Antibody variants against a mycobacterial acyl carrier protein

The binder covered several short helices and their adjoining loops on the meromycolate extension acyl carrier protein of Mycolicibacterium aurum. This surface was rich in acidic side chains, interspersed with hydrophobic and a few basic ones. The structures and binding effects were computed, not measured, and may be mistaken.

Target sequence: MAASQQEIIAGLAEIIEEVTGIEPSEVTPEKSFVDDLDIDSLSMVEIAVQTEDKYGVKIPDEDLAGLRTVGDVVAYIQKLEEENPEAAAALREKFAE

Starting antibody Fv: VH: QVQLVQSGAEVKKPGASVKVSCKASGYTFTDYAMHWVRQAPGQGLEWIGYINRLVGLPYYNQKFKNRVTMTRDTSTSTAYMELSRLRSEDTAVYYCAREAPLDILWIIALDIWGQGTTLTVSS VL: DIQMTQSPSSLSASVGDRVTITCKASQSVSSNGNNGLNWYQQKPGKAPKLLIYAASTLQSGVPSRFSGSGSGTDFTLTISPVQAEDFATYYCQQGLSLPPTFGAGTKLELK

Co-folded model of the target and the binder:
Amino acid sequence: MAASQQEIIAGLAEIIEEVTGIEPSEVTPEKSFVDDLDIDSLSMVEIAVQTEDKYGVKIPDEDLAGLRTVGDVVAYIQKLEEENPEAAAALREKFAE
Amino acid sequence: QVQLVQSGAEVKKPGASVKVSCKASGYTFTDYAMHWVRQAPGQGLEWIGYINRLVGLPYYNQKFKNRVTMTRDTSTSTAYMELSRLRSEDTAVYYCAREAPLDILWIIALDIWGQGTTLTVSS
Amino acid sequence: DIQMTQSPSSLSASVGDRVTITCKASQSVSSNGNNGLNWYQQKPGKAPKLLIYAASTLQSGVPSRFSGSGSGTDFTLTISPVQAEDFATYYCQQGLSLPPTFGAGTKLELK
């Protein structure tokens, strides 16, 4: 089974806190990275790299440019998991840690 | 030969709804985000919202959030915007506009525009 | 929302003139050296046409008499020399922040 929306949000919130110091409680699907979370493009690149590592996925630069809200990233990761069952299995193991 | 062709003019009464269509041709529809912008008579431009190209999620200007629905049909390369509970202030030309394919993080520019759909809301 | 203030609201010019239109954002629309500021031209009864994106990059097919400059909060569109087909309304638009917002427009009229 693929990771739930809540599991992905929690993992993303942890990464965002590590990179930026933003509290996990602020990280909800409707939040925009620029407007609501005040995340600059350099920090977002670092967040993307850590997200790729955590979820075993690749986020091309052109796709990253189109991901503007937390909800966008969550849906994008869910889409990638559905397209690659091996990545979904690896993700489930990471969440079990 | 990239173009966006919108549905025709609409006349509506207050309280009604309108659904405007925007058919894309000449490019791969799902590779580009679609935006909606309106222009009241003699006024400037007002962004209404967009549909994310990657995941198909809408994002709405808070001014319209409770009254607008944006959808797309990827099988027909058509975007839709529905505006409900219409008021006379909604009288405007409504444009669909394609987001330019910039390699610049989060910068929105609108490179291809539909011809516009005139909405008149009057008693 | 980021407020975009254009000036002047209108101006008159002759063919051959140099025209400057300014746009001021209520907060920076630049991030890491990238300027989220675009310029559009609109003629009556027509959709807007993208002229310049990222403050200074000309859209394909746009004549070089159009140029843009600026960063942060202050931006400028210059038309030199003005041609007969340039009489129109010009809009700046910031695209860094959601919602994208437009200036109120500058109408360039034939003197």
């Amino acid at each position: 089974m693929a990771a739930s929306q809540q599991e992905i949000i929690a993992g993303l919130a942890e990464i965002i806190e590590e990179v930026t110091g933003i509290e996990p409680s602020e990280v909800t699907p409707e939040k925009s990275f620029v407007d609501d979370l005040d995340i600059d493009s350099l920090s977002m690149v670092e967040i993307a790299v850590q997200t790729e590592d955590k979820y075993g996925v690749k986020i091309p630069d052109e796709d990253l440019a189109g991901l503007r809200t937390v909800g966008d990233v969550v849906a994008y990761i869910q889409k990638l998991e559905e397209e690659n069952p091996e990545a979904a299995a690896a993700l489930r193991e990471k969440f079990a840690e | 030969q990239v173009q966006l062709v919108q549905s025709g003019a609409e006349v509506k009464k207050p309280g009604a709804s309108v659904k405007v269509s925007c058919k894309a041709s000449g490019y791969t529809f799902t590779d580009y985000a679609m935006h909606w912008v309106r222009q009241a008579p003699g006024q400037g431009l007002e962004w209404i919202g967009y549909i994310n190209r990657l995941v198909g999620l809408p994002y709405y200007n808070q001014k319209f959030k409770n009254r607008v629905t944006m959808t797309r049909d990827t099988s027909t390369s058509t975007a839709y915007m529905e505006l409900s509970r219409l008021r006379s202030e909604d009288t405007a030309v409504y444009y669909c506009a394609r987001e330019a394919p910039l390699d610049i993080l989060w910068i929105i520019a609108l490179d291809i525009w539909g011809q516009g759909t005139t909405l008149t809301v009057s008693s | 929302d980021i407020q975009m203030t254009q000036s002047p609201s209108s101006l008159s010019a002759s063919v051959g003139d140099r025209v400057t239109i300014t746009c001021k954002a209520s907060q920076s629309v630049s991030s890491n050296g990238n300027n989220g500021l675009n310029w559009y031209q609109q003629k009556p009864g027509k959709a807007p046409k993208l002229l310049i994106y990222a403050a200074s990059t000309l859209q394909s097919g746009v004549p070089s008499r159009f140029s843009g400059s600026g960063s942060g909060t202050d931006f400028t569109l210059t038309i030199s020399p003005v041609q007969a087909e340039d009489f129109a309304t010009y809009y700046c638009q910031q695209g860094l922040s959601l919602p994208p917002t437009f200036g109120a427009g500058t109408k360039l009229e034939l003197k």

Residues were numbered sequentially along each chain, not by an antibody scheme. Each candidate was made from, and compared with, the best design up to that point, called the parent sequence.

1. Light-chain Leu98Phe changed a CDR-L3 leucine that rested against target Arg68 and hydrogen-bonded through its backbone to target Asp35. Swapping in phenylalanine was predicted to make the antibody a stronger binder, and the mutation was kept. The new residue had the same partners, so the contacts alone did not explain the gain, although a flat ring may suit the arginine's planar end better.

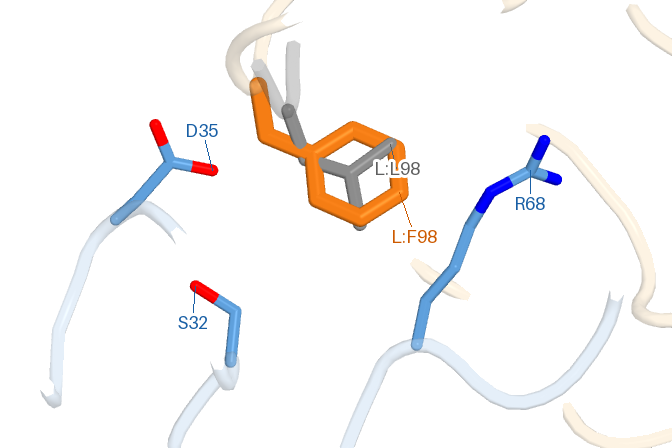
Light-chain Leu98Phe near target Ser32, Asp35 and Arg68, with the old side chain gray, the new one orange and target residues blue. These views use one predicted model apiece and draw its polar contacts as dashes; only those that persist from model to model count as bonds in the text.

2. Heavy-chain Tyr50Trp enlarged a CDR-H2 residue that only grazed target Gly66, Arg68 and Asp72. The predicted affinity trailed that of the parent sequence by a wide margin. Tryptophan pressed against Arg68, while heavy-chain Val55 shifted from target Tyr76 to Lys79, suggesting that the larger ring displaced the loop.

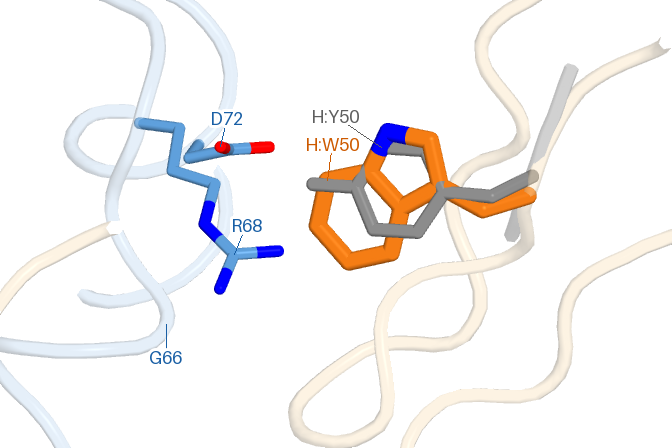
Heavy-chain Tyr50Trp with target Gly66, Arg68 and Asp72.

3. Light-chain Ser31His replaced a CDR-L1 serine in faint contact with target Ser41. For modelled binding, the mutation was harmful. Histidine only brushed target Val34, Ile39, Asp40 and Ser41, though light-chain Leu96 gained contact with Val34. The ring probably added bulk without finding a hydrogen-bond partner.

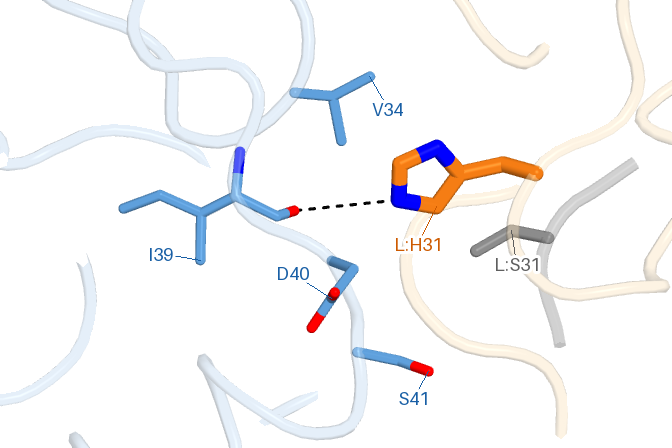
Light-chain Ser31His with target Val34, Ile39, Asp40 and Ser41.

4. Heavy-chain Ile108Leu altered a CDR-H3 residue that lay against target Arg68. The swap was predicted to leave the antibody a weaker binder. Leucine scarcely reached the arginine, although heavy-chain Trp106 gained contact with target Ser41. Moving the side chain's branch point apparently removed support from Arg68.

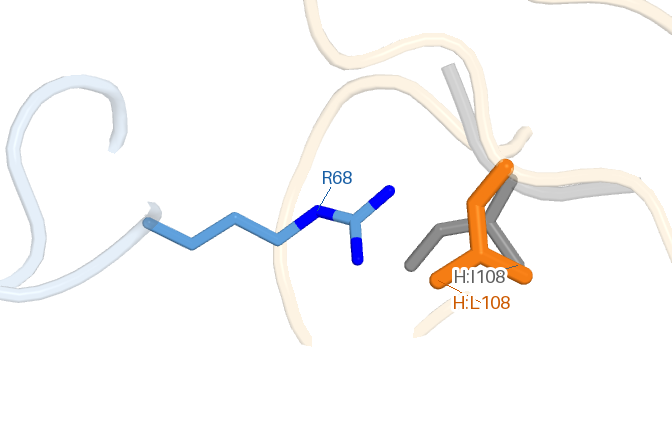
Heavy-chain Ile108Leu with target Arg68.

5. Heavy-chain Leu57Arg/light-chain Asn32His changed a CDR-H2 leucine that skimmed target Gly71, Asp72 and Ala75, and a CDR-L1 asparagine that hydrogen-bonded to target Ser41 and touched Leu42. The computed affinity fell far below that of the parent sequence. The complex could not be modelled reliably, so the new contacts were unknown and neither mutation could be singled out.

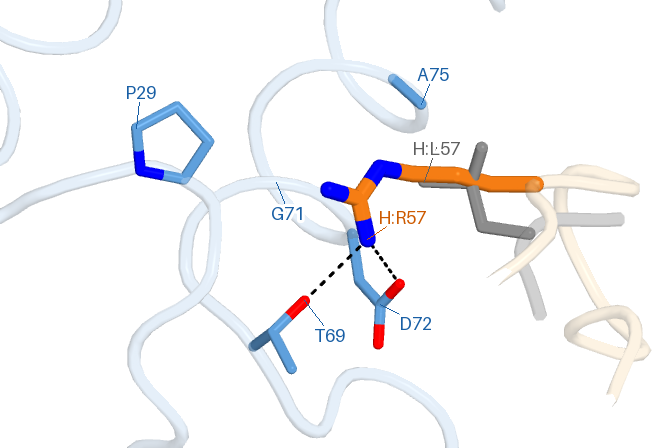
Heavy-chain Leu57Arg with target Pro29, Thr69, Gly71, Asp72 and Ala75.

6. Heavy-chain Leu54Asp replaced a CDR-H2 leucine that sat among target Asp63, Gly66, Leu67 and Tyr76, its backbone hydrogen-bonded to target Lys79. The mutation was detrimental to predicted binding. Aspartate formed a salt bridge with Lys79 but lay close to Asp63, and heavy-chain Asn52 lost its bond to the Gly66 backbone. Charge repulsion and lost hydrophobic contact likely outweighed the new ion pair.

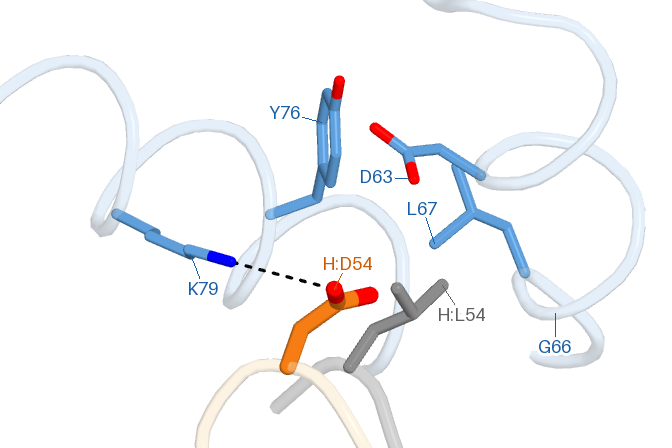
Heavy-chain Leu54Asp with target Asp63, Gly66, Leu67, Tyr76 and Lys79.

7. Heavy-chain Glu99Asp/light-chain Asn32Val changed the CDR-H3 glutamate that formed a salt bridge with target Arg68, and the asparagine beside target Ser41 and Leu42. Swapping in both was expected to give a much weaker binder. No dependable binding arrangement emerged. Aspartate may have been too short for the bridge, and valine's side chain cannot hydrogen-bond, but these effects were not separated.

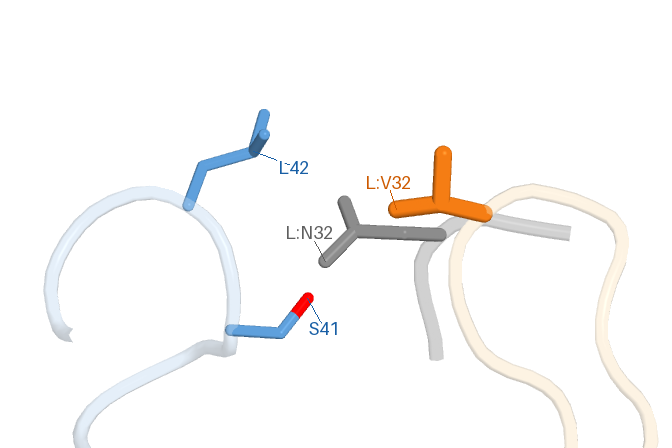
Light-chain Asn32Val, laid onto the earlier design's pose, with target Ser41 and Leu42.

8. Heavy-chain Leu57Lys/light-chain Phe98Leu changed the leucine bordering target Gly71, Asp72 and Ala75, and reverted the phenylalanine lying on target Arg68. The predicted affinity lagged far behind that of the parent sequence. The restored leucine kept its backbone bond to target Asp35 but did not engage Arg68, while lysine only grazed target Thr69, Gly71 and Asp72. The loss appeared larger than the gain in candidate 1, suggesting that lysine also contributed.

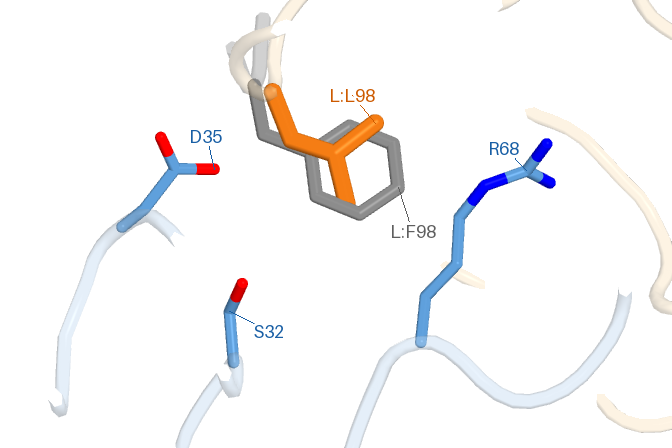
Light-chain Phe98Leu with target Ser32, Asp35 and Arg68.

9. Heavy-chain Asn52Leu replaced a CDR-H2 asparagine that hydrogen-bonded to target Asp72 and the backbone of target Gly66. For computed binding, the mutation was very harmful. The antibody's placement became uncertain, plausibly because leucine, though similar in size, could not satisfy those polar groups.

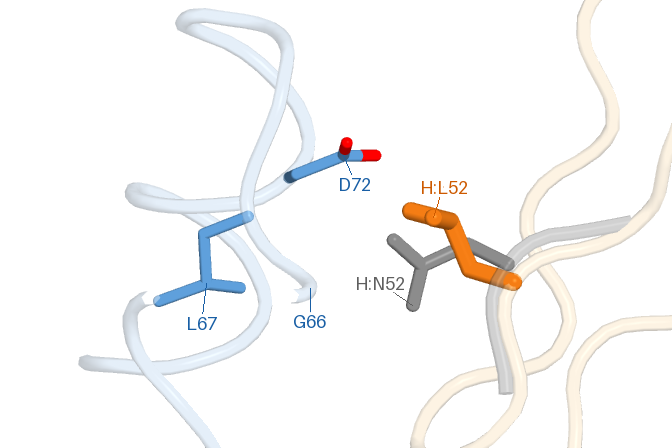
Heavy-chain Asn52Leu, laid onto the earlier design's pose, with target Gly66, Leu67 and Asp72.

10. Heavy-chain Glu99Gln put an amide in place of the carboxylate paired with target Arg68. The swap was predicted to leave a far weaker binder, and no well-defined complex resulted. Because glutamine preserves the length and approximate shape of glutamate, the negative charge was probably what mattered.

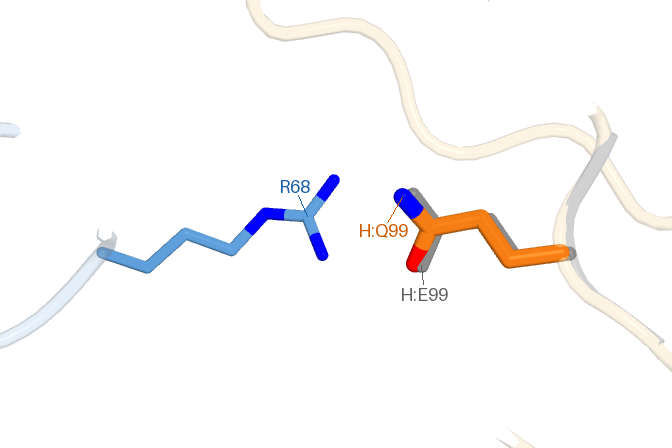
Heavy-chain Glu99Gln, laid onto the earlier design's pose, with target Arg68.

11. Heavy-chain Val55Thr/Ile107Pro changed a CDR-H2 valine resting on target Ala75 and Tyr76, and a CDR-H3 isoleucine at the fringe of target Arg68. The predicted affinity exceeded that of the parent sequence, and both mutations were carried forward. Threonine additionally reached target Asp72, while proline remained peripheral. Heavy-chain Leu105 gained target Met44 and heavy-chain Trp106 gained target Ile39 and Asp40, though heavy-chain Leu54 lost target Gly66. Threonine may have suited its polar neighbour and proline may have steadied CDR-H3, but neither was tested alone.

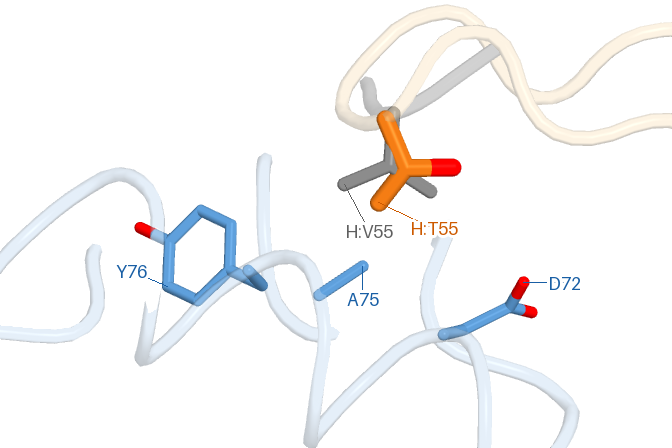
Heavy-chain Val55Thr with target Asp72, Ala75 and Tyr76.

12. Heavy-chain Thr55Ile/Glu99Asp altered the threonine against target Asp72, Ala75 and Tyr76, and the glutamate paired with target Arg68. The combination was severely damaging to predicted binding and gave no trustworthy structure. It shared Glu99Asp with candidate 7, which pointed toward the shortened acid without isolating it.

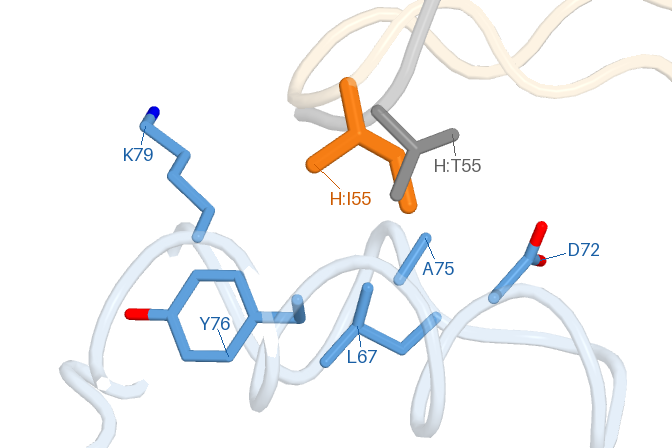
Heavy-chain Thr55Ile with target Leu67, Asp72, Ala75, Tyr76 and Lys79.

13. Heavy-chain Trp106Arg replaced a CDR-H3 tryptophan that nestled among target Phe33, Val34, Ile39, Asp40, Ser41, Met44 and Arg68. It also hydrogen-bonded to the target Leu67 backbone and, through its own backbone, to Arg68. Swapping in arginine was predicted to make a much weaker binder. The model settled on no clear orientation, perhaps because a flexible cation fitted poorly into a largely hydrophobic pocket beside another arginine.

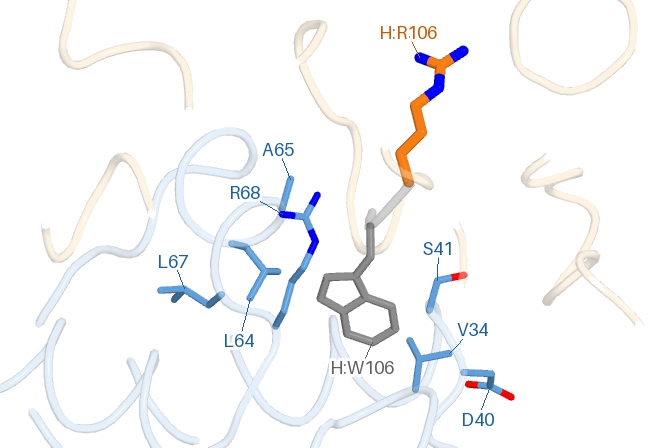
Heavy-chain Trp106Arg with target Val34, Asp40, Ser41, Leu64, Ala65, Leu67 and Arg68.

14. Light-chain Ser31Asp changed the CDR-L1 serine, which now lightly touched target Asp40 and Ser41. The computed affinity surpassed that of the parent sequence, and the mutation was kept. Aspartate lay against both residues and hydrogen-bonded to the side chain and backbone of Ser41, while light-chain Asn32 gave up its bond to that backbone. Heavy-chain Leu54 regained target Gly66, and heavy-chain Leu57 settled on target Ala75. The new hydrogen bonds probably outweighed the nearby like charge of Asp40.

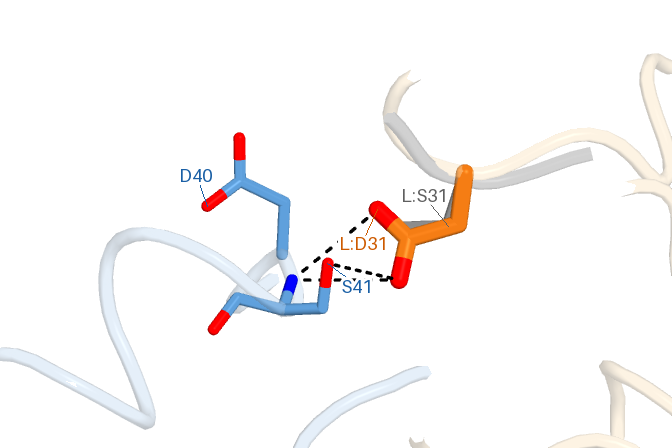
Light-chain Ser31Asp with target Asp40 and Ser41.

15. Heavy-chain Trp106Leu put an aliphatic side chain in place of the ring lying between target Phe33, Met44 and Arg68. For modelled binding, the mutation was unfavorable. Leucine kept only a glancing contact with Arg68, and heavy-chain Leu105 lost target Leu64 and Ala65. It was likely too small for the pocket, though better tolerated than arginine.

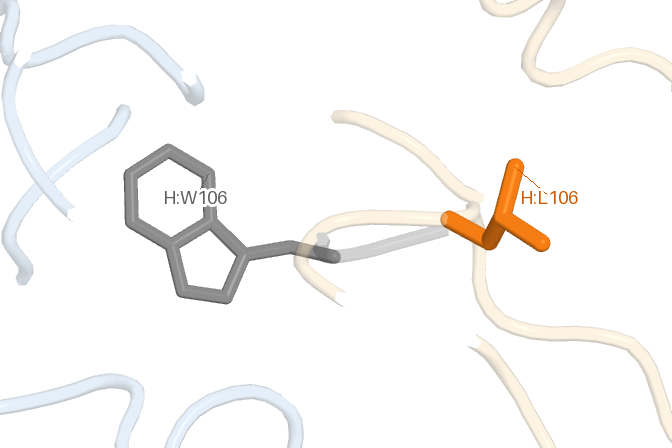
Heavy-chain Trp106Leu, with the old binder laid onto the new pose and no target residue close enough to be drawn.

16. Heavy-chain Arg53Ser replaced a CDR-H2 arginine that formed a salt bridge with target Asp63 and hydrogen-bonded to the target Glu62 backbone. The swap was expected to leave a far weaker binder. Serine made no lasting contact, heavy-chain Asn52 lost its bond to target Gly66, and heavy-chain Leu54 withdrew from Asp63 and Gly66. Although heavy-chain Tyr50 gained a bond to target Asp72, the loop seemed to have lost an anchor.

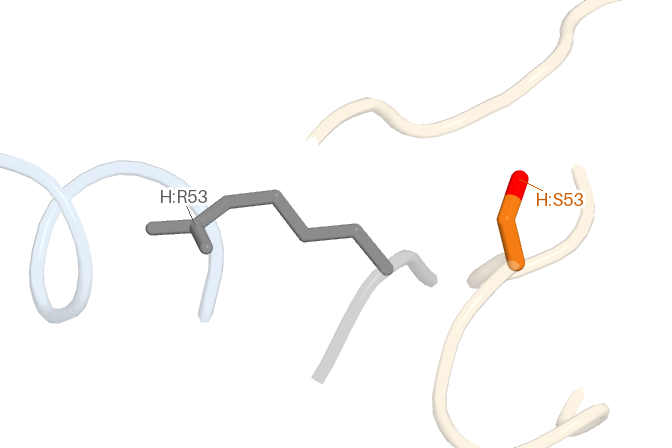
Heavy-chain Arg53Ser, with the old binder laid onto the new pose and no target residue near enough to be shown.

17. Heavy-chain Leu54Tyr changed the leucine among target Asp63, Gly66, Leu67 and Tyr76. The predicted affinity trailed that of the parent sequence. Tyrosine hydrogen-bonded to the side chain and backbone of Asp63, but lost the Gly66 contact and the backbone bond to target Lys79. Heavy-chain Thr55 and Leu57 also lost target Asp72 and Ala75, respectively, suggesting that the ring nudged the loop outward.

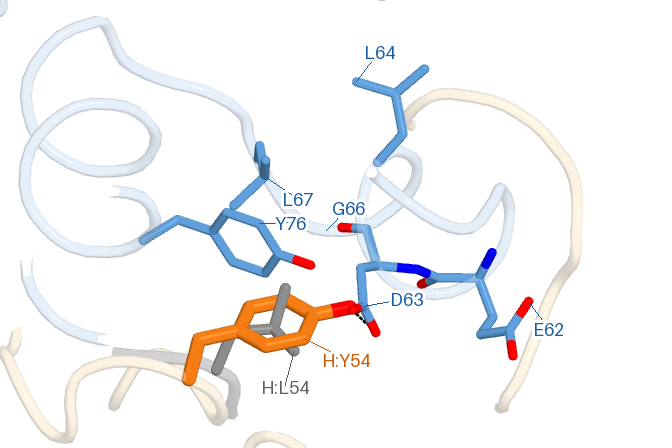
Heavy-chain Leu54Tyr with target Glu62, Asp63, Leu64, Gly66, Leu67 and Tyr76.

18. Heavy-chain Leu54Ile/light-chain Phe98His altered the same leucine and the phenylalanine against target Arg68. For predicted binding, the pair was very harmful. Both residues kept their backbone hydrogen bonds, but isoleucine lost target Gly66 and histidine lost Arg68. Heavy-chain Leu57 and Tyr59 also parted from target Ala75 and Thr69, respectively. Looser packing was the likely cause, with each mutation's share unresolved.

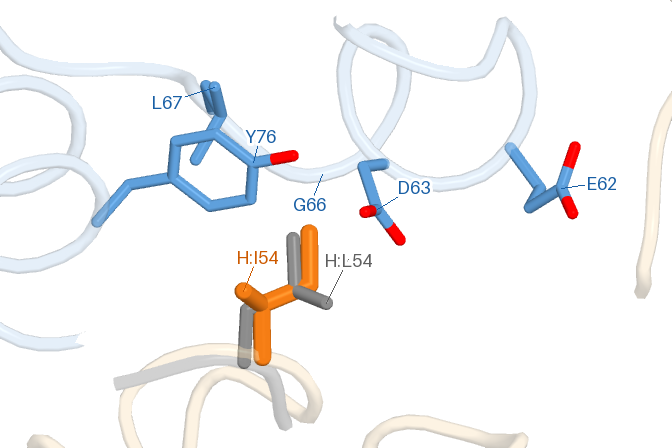
Heavy-chain Leu54Ile with target Glu62, Asp63, Gly66, Leu67 and Tyr76.

The best design overall was candidate 14, carrying heavy-chain Val55Thr/Ile107Pro and light-chain Ser31Asp/Leu98Phe. It was predicted to bind far better than the starting antibody, and its interface was modelled with confidence.

Final sequence: VH: QVQLVQSGAEVKKPGASVKVSCKASGYTFTDYAMHWVRQAPGQGLEWIGYINRLTGLPYYNQKFKNRVTMTRDTSTSTAYMELSRLRSEDTAVYYCAREAPLDILWPIALDIWGQGTTLTVSS VL: DIQMTQSPSSLSASVGDRVTITCKASQSVSDNGNNGLNWYQQKPGKAPKLLIYAASTLQSGVPSRFSGSGSGTDFTLTISPVQAEDFATYYCQQGLSFPPTFGAGTKLELK

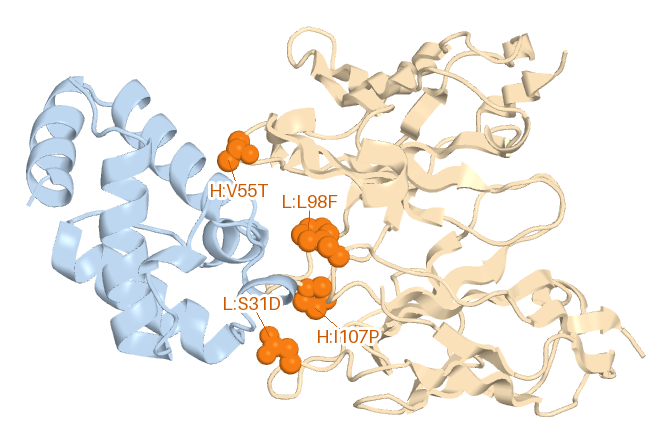
The final complex, with the target pale blue, the binder pale orange and side chains that differ from the start as orange spheres.

The predictions favored a binder that surrounded target Arg68, with glutamate at heavy-chain 99 for its charge, and isoleucine at heavy-chain 108 and phenylalanine at light-chain 98 against its side chain. The adjacent hydrophobic pocket was best filled by tryptophan at heavy-chain 106. In heavy-chain CDR-H2, they favored Asn52 for hydrogen bonding, Arg53 opposite target Asp63, and nonpolar Leu54 against target Leu67 and Tyr76. Heavy-chain Thr55 and Pro107 were supported only as a pair, and light-chain 31 did best with a compact hydrogen-bond acceptor facing target Ser41.

The predictions argued against removing either salt bridge, placing larger rings at heavy-chain 50 or 54 or light-chain 31, and making heavy-chain 106 small or charged. Basic residues at heavy-chain 57 and replacements of light-chain Asn32 also fared poorly, though only tested in combination. On this acidic surface, an added carboxylate was favored where it gained hydrogen bonds at light-chain 31, and disfavored where it replaced hydrophobic contact at heavy-chain 54.